Mutating a nanobody against a Prosthecobacter XRE-family regulator

The starting design is a 118-residue nanobody that sits against a largely helical face of its target, the XRE-family helix-turn-helix domain of a DNA-binding transcriptional regulator from Prosthecobacter. All structures and binding effects described here are computed predictions, not laboratory measurements.

Target: MENPSQIDPRERAIVLALKAERERQGISAAQLAREIKISRNTIPNLERNEARPTLWVLLKICDGLKINLKELM

Starting nanobody: QWQLVESGGGLVQAGGSLRLSCTASGFTISSNTMGWYRQTAGNEREWVAFIFSSGLIAYADSVKGRFTISRDNAKNTVYLQMNSLKPEDTAVYYCAALAPSAGERDHWGQGTPVTVSS

Predicted structure:
Amino acid sequence: MENPSQIDPRERAIVLALKAERERQGISAAQLAREIKISRNTIPNLERNEARPTLWVLLKICDGLKINLKELM
Amino acid sequence: QWQLVESGGGLVQAGGSLRLSCTASGFTISSNTMGWYRQTAGNEREWVAFIFSSGLIAYADSVKGRFTISRDNAKNTVYLQMNSLKPEDTAVYYCAALAPSAGERDHWGQGTPVTVSS
């Protein structure tokens, strides 16, 4: 398992930017998870830094928020 | 050759404000994710704020609501406005331009020290 302190800080920044965009759109984490058909706990765990995102999950969240992941690159 | 030069650091009392500046030469900041990091003695560098090329912004929880990142593309400069400073904010602050593509290098500034006295 990699040391968490060696994770590229962009990973955490992307999650927090998606959280900010979700909040701007007025969508709860539970509502977004339901709309994109992922576990109810996935988005809260990411936002609380209790799990690391996978590319798949990031793409699903971007789809639900109607943004392109390249906007965060 | 690419450079990032930070300025605006110094000594300030708790509750005070500072504005850090980071001016790029040799490349255009508008095409890059720009960020601020900080480091205290004996610790790893921690990120503080990012502004993405799209304009999206993210802050570390410890500074959210107190710090504001912005950029001025005409001056090729990124700013970090630091308000309501606490002694825990004492660190060397670094500006970074994160590589947009694999195989390219991130660029870092030299750092500007900030000391917040109680």

Numbering runs sequentially along each chain rather than by an antibody scheme, and residues are the nanobody's unless marked as the target's. Framework residues Tyr37 and Trp47 rest on the target helix carrying Pro9 and Ala13. From CDR2, Phe50, Phe52 and Ala58 cover that helix too, while Phe52, Ser54 and Leu56 reach the target's C-terminal end. Thr33 in CDR1 hydrogen-bonds to that end, and Leu98 and Ala99 in CDR3 meet target Arg10. Each design is made from, and compared with, the working design, meaning the best so far.

Q: Phe50 lies against target Pro9, Arg10 and Ala13. What do you predict F50W does to target engagement?

A: Probably much weaker engagement. No reliable pose emerges, which suggests that the larger indole does not fit against the helix.

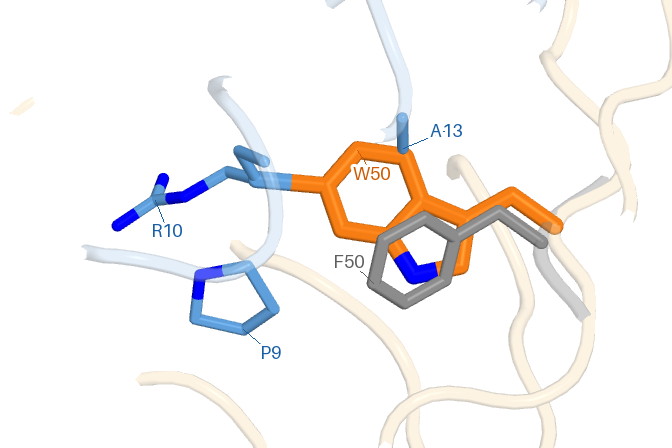
F50W beside target Pro9, Arg10 and Ala13, with the old side chain gray, the new one orange and target residues blue. These views use one predicted model apiece and draw its polar contacts as dashes; the text counts only contacts that most of the models share.

Q: Gly103 in CDR3 makes no lasting target contact. Is G103D affinity-enhancing, affinity-reducing or neutral?

A: Neutral, by prediction, so it is not kept. The aspartate also stays off the target, apparently leaving its charge without a partner there.

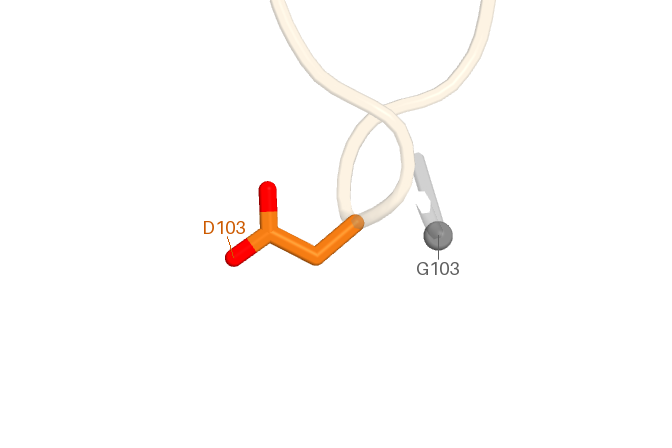
G103D, with no target residue near enough to draw.

Q: Phe52 touches target Ala13, Ile14 and Leu72. If your budget covers only variants that improve binding, does F52I qualify?

A: It doesn't; predicted binding drops sharply. The pose becomes uncertain, perhaps because the shorter, branched isoleucine cannot bridge the two target segments as the ring does.

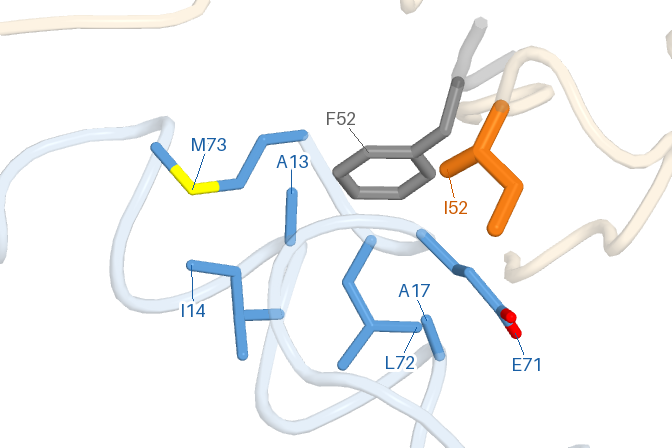
F52I with target Ala13, Ile14, Ala17, Glu71, Leu72 and Met73.

Q: Ala58 nestles against target Ala13, Leu16 and Ala17. Would you expect A58Q to destabilise the complex?

A: Yes, the complex is likely much less stable. The nanobody has no dependable placement, and a long polar side chain plausibly crowds this snug, nonpolar spot.

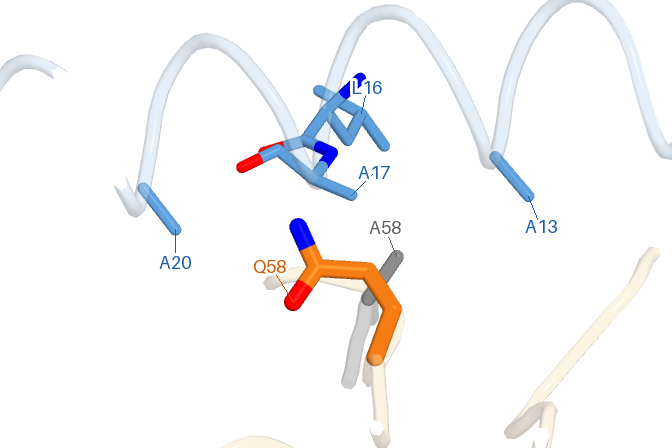
A58Q with target Ala13, Leu16, Ala17 and Ala20.

Q: A58G removes the methyl group that touches those same target residues. Is this variant going to bind worse?

A: Yes, it is predicted to bind worse, though the loss is smaller than with glutamine. The pose is again uncertain. Alanine seems to fill a space that glycine leaves empty and glutamine overfills.

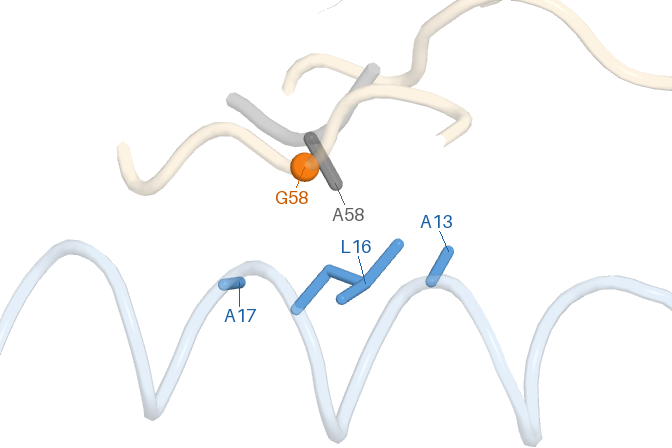
A58G with target Ala13, Leu16 and Ala17.

Q: Ser31 in CDR1 has no consistent target contact. What does S31T mean for engagement?

A: Probably no change. Threonine finds no contact either, so its extra methyl presumably adds nothing to the interface.

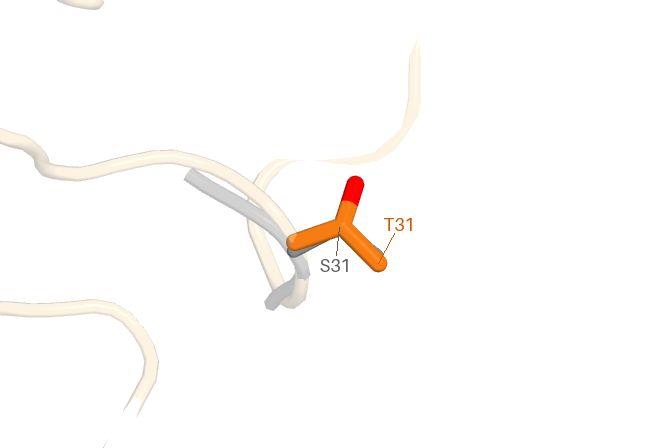
S31T, with no target residue in drawing range.

Q: Phe50 covers target Pro9, Arg10 and Ala13, while Tyr59 in CDR2 grazes target Leu16. How would you classify the effect of F50G with Y59W on affinity?

A: Strongly affinity-reducing, as modelled. No clear pose forms. Losing the ring at 50 is a plausible cause, but the two mutations are not tested separately.

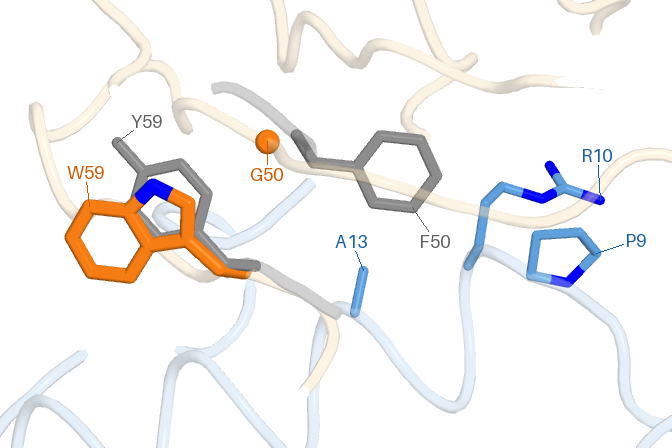
F50G and Y59W with target Pro9, Arg10 and Ala13.

Q: Phe52 spans target Ala13, Ile14 and Leu72, and Leu98 leans on target Arg10. Does F52M with L98R earn a place in a budget reserved for improvements?

A: It doesn't; expected binding falls steeply, with no trustworthy pose. Methionine lacks the flat ring, and Arg98 may repel target Arg10. Either or both could be responsible.

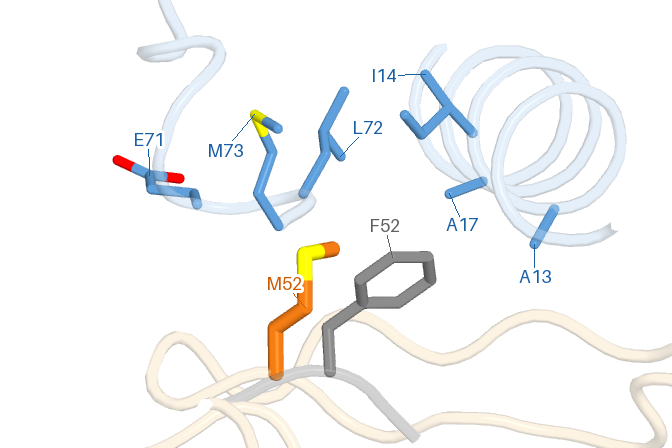
F52M with target Ala13, Ile14, Ala17, Glu71, Leu72 and Met73.

Q: Ile57 in CDR2 only brushes target Ala17. Would you expect I57Y to destabilise the complex?

A: No, stability likely stays about the same. Tyrosine brushes target Ala17 just as lightly, suggesting that the side chain points mostly away. Neighbouring Leu56 gains contact with target Glu71, without evident benefit.

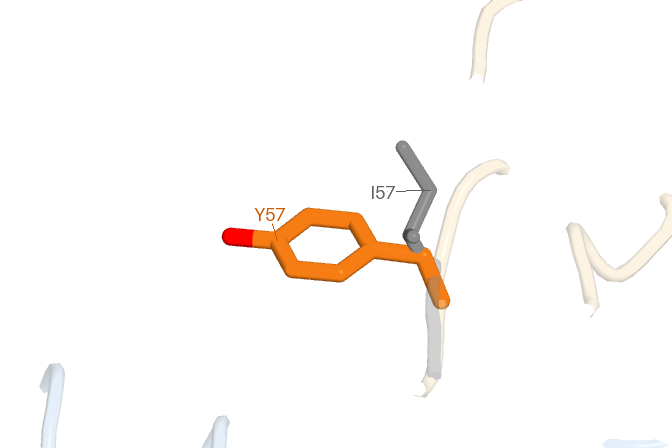
I57Y, with no target residue close enough to show.

Q: F50S replaces the ring on target Pro9, Arg10 and Ala13, and I57L alters the light contact with target Ala17. Will the pair bind worse?

A: Yes, far worse in the prediction, which settles on no clear pose. Since position 57 tolerates tyrosine, the likelier cause is a small polar serine replacing Phe50.

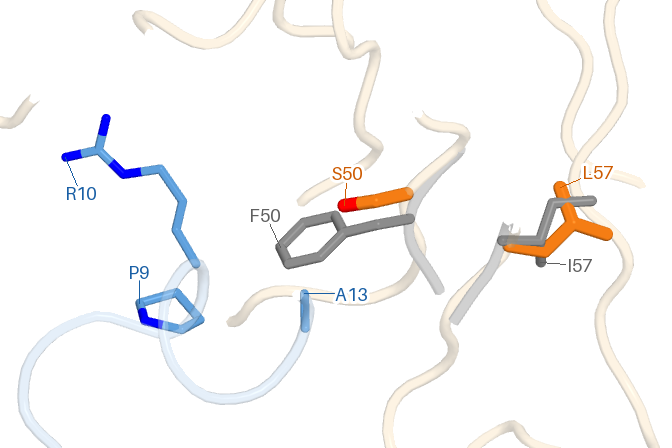
F50S and I57L with target Pro9, Arg10 and Ala13.

Q: S31I puts a hydrophobic side chain in place of Ser31, which has no steady target partner. What happens to engagement?

A: Probably little or nothing. Like threonine, isoleucine makes no lasting contact, so this position appears to lie outside the interface.

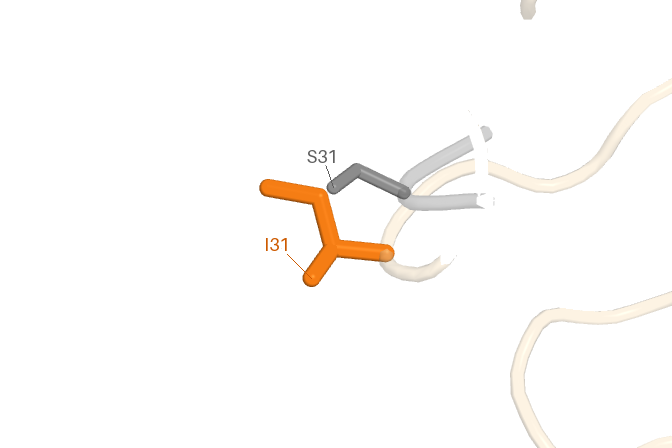
S31I, with no target residue near enough to draw.

Q: Ser54 rests on target Glu71 and hydrogen-bonds to its backbone. Is S54K affinity-enhancing, affinity-reducing or neutral?

A: Neutral, as computed, so the starting sequence remains the working design. Lysine keeps the packing but loses the hydrogen bond. That bond may be dispensable, or a positive charge near the glutamate may compensate.

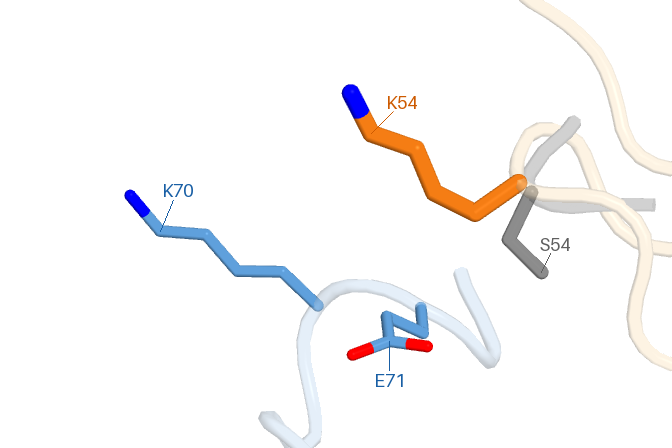
S54K with target Lys70 and Glu71.

Q: Ser53 in CDR2 just skims target Met73. With a budget for improvements only, does S53R qualify?

A: It qualifies; predicted binding goes up, and this becomes the working design. Arg53 hydrogen-bonds to the backbone of target Lys70, and its own backbone bonds to that of target Glu71. Ser54 loses its original bond to target Glu71, while Leu56 gains packing on target Glu21 and Ile67. Arginine plausibly suits this helix end, where exposed carbonyls welcome a long, positively charged donor.

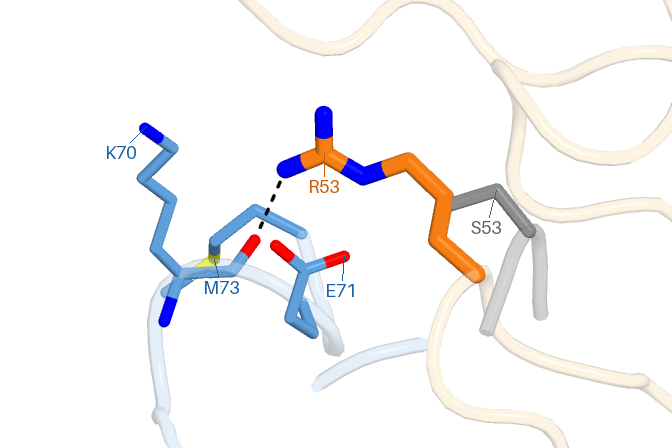
S53R with target Lys70, Glu71 and Met73.

Q: Thr33 hydrogen-bonds to the backbone of target Met73, and the backbone of Ala99 bonds to target Arg10. Would T33W with A99D destabilise the complex?

A: Yes, likely severely. No convincing pose remains. Tryptophan may crowd the target's tail, or aspartate may disturb CDR3 despite the positive charge nearby; their effects cannot be separated.

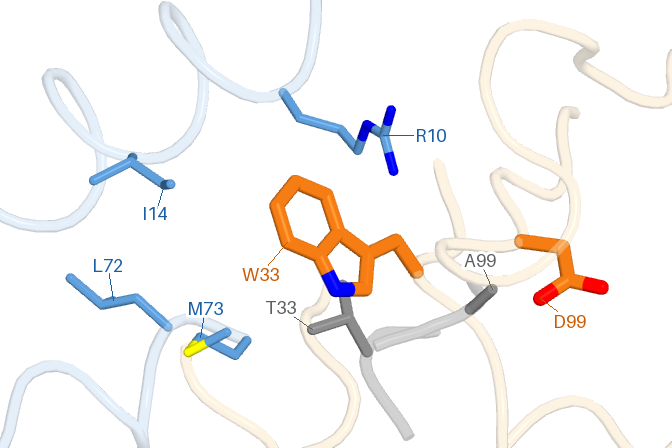
T33W and A99D with target Arg10, Ile14, Leu72 and Met73.

Q: Arg53 bonds to the backbone of target Lys70 and Glu71, while Glu104 in CDR3 has no regular target contact. Is R53S with E104Q going to bind worse?

A: Yes, modelled binding is far worse. Ser53 merely skims target Met73, and Leu56 leaves target Glu21 and Ile67. Ser54 trades a backbone-to-backbone bond with target Glu71 for its original bond, and Ala58 regains contact with target Leu16. Losing arginine probably matters most, though Gln104, still off the target, could contribute indirectly.

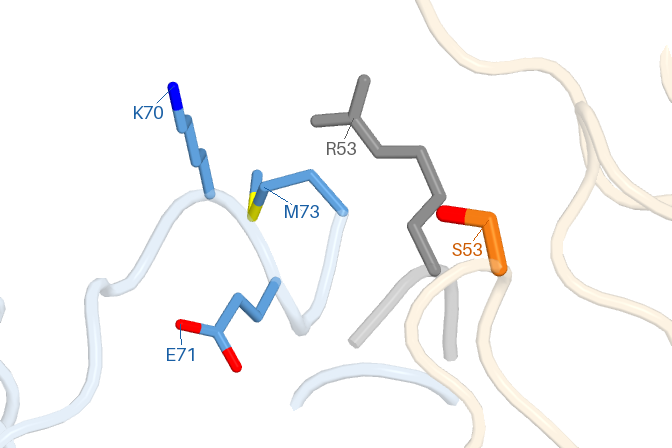
R53S with target Lys70, Glu71 and Met73.

Q: Phe52 now contacts target Ala13, Ile14, Ala17 and Leu72, and Leu98 touches target Arg10. What do you predict for engagement after F52I with L98F?

A: Probably much weaker engagement. The pose is unreliable, as with F52I alone, so that mutation may be explanation enough. Little can be inferred about Phe98.

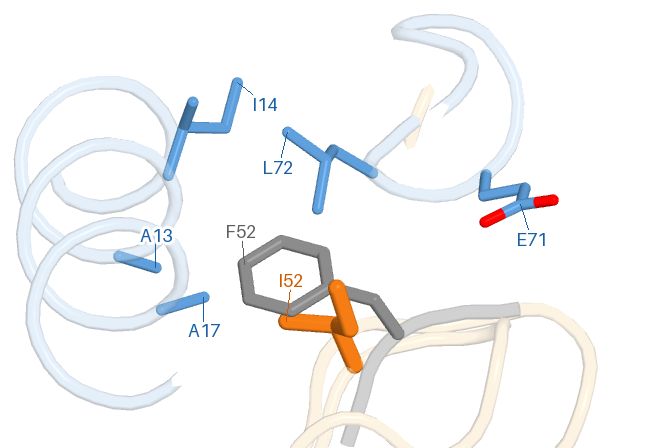
F52I with target Ala13, Ile14, Ala17, Glu71 and Leu72.

Q: Phe50 sits on target Pro9, Arg10 and Ala13, and Leu56 on target Glu21, Ile67 and Leu72. Is F50R with L56Y affinity-enhancing, affinity-reducing or neutral?

A: Predicted to be strongly affinity-reducing, with no secure placement. Arginine removes the ring and brings like charge toward target Arg10, while tyrosine may be too bulky at 56. Neither can be blamed alone.

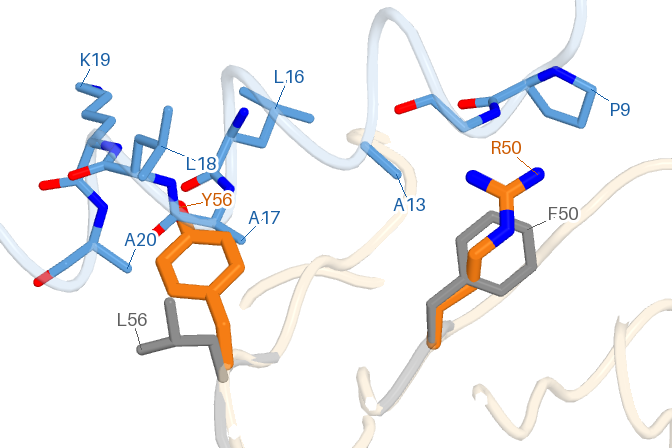
L56Y and F50R laid onto the earlier design's pose, with target Pro9, Arg10, Ala13 and Leu16 through Ala20.

Q: Arg53 holds the backbone of target Lys70 and Glu71, and Ile57 grazes target Ala17. If only better binders get funded, does R53T with I57A qualify?

A: It doesn't; computed binding goes down. Thr53 only brushes target Met73, and Ala57 still grazes target Ala17. Ser54 reverts to its original bond with target Glu71, and Leu56 loses target Glu21 and Ile67. The resemblance to Ser53 suggests that threonine is also too short, although I57A may play a part.

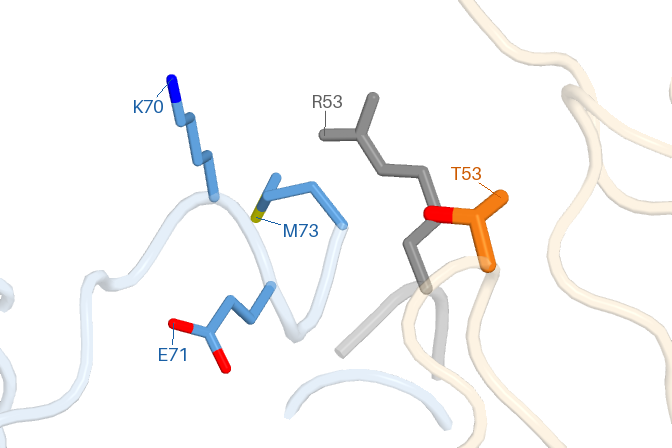
R53T with target Lys70, Glu71 and Met73.

Q: Ser54 lies against target Glu71 with their backbones hydrogen-bonded, and Arg105 in CDR3 makes no lasting target contact. Would you expect S54N with R105P to destabilise the complex?

A: No, the complex is likely stabilised, and both mutations join the working design. Asn54 stays against target Glu71 without the backbone bond, Pro105 remains off the target, and Thr33 loses its bond to target Met73. These contacts do not explain the gain. Proline might stiffen CDR3, but neither mutation can be credited alone.

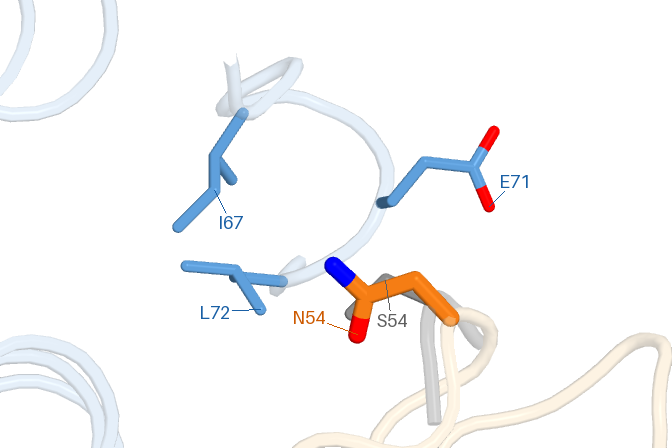
S54N with target Ile67, Glu71 and Leu72.

The best design overall carries S53R, S54N and R105P: QWQLVESGGGLVQAGGSLRLSCTASGFTISSNTMGWYRQTAGNEREWVAFIFRNGLIAYADSVKGRFTISRDNAKNTVYLQMNSLKPEDTAVYYCAALAPSAGEPDHWGQGTPVTVSS

It is predicted to bind far better than the starting design, with moderate confidence in the modelled interface. Here Arg53 also forms a salt bridge with target Glu71, while framework Lys64 lies near target Lys19, a possibly unfavorable pairing of like charges.

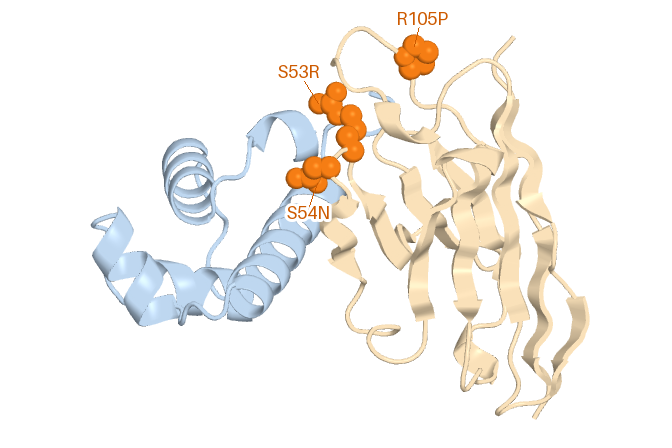
The final complex, with the target pale blue, the nanobody pale orange and side chains that differ from the start as orange spheres.

Against this target, the predictions favor a closely fitted hydrophobic surface over the helix from target Pro9 to Ala17. That means phenylalanine at nanobody positions 50 and 52 and a small alanine at 58. Tyr37 and Trp47 add packing, and Leu98 and the Ala99 backbone meet target Arg10, though none of these four is tested alone. At the target's C-terminal end, the predictions favor a long, positive hydrogen-bond donor, Arg53, with Leu56 packed nearby. Asn54 and Pro105 are favored as a pair.

The changes to avoid are replacing either phenylalanine, enlarging or shrinking Ala58, shortening Arg53, and combining T33W with A99D. The single mutations tried at the peripheral positions 31, 57 and 103 are tolerated but bring no predicted gain.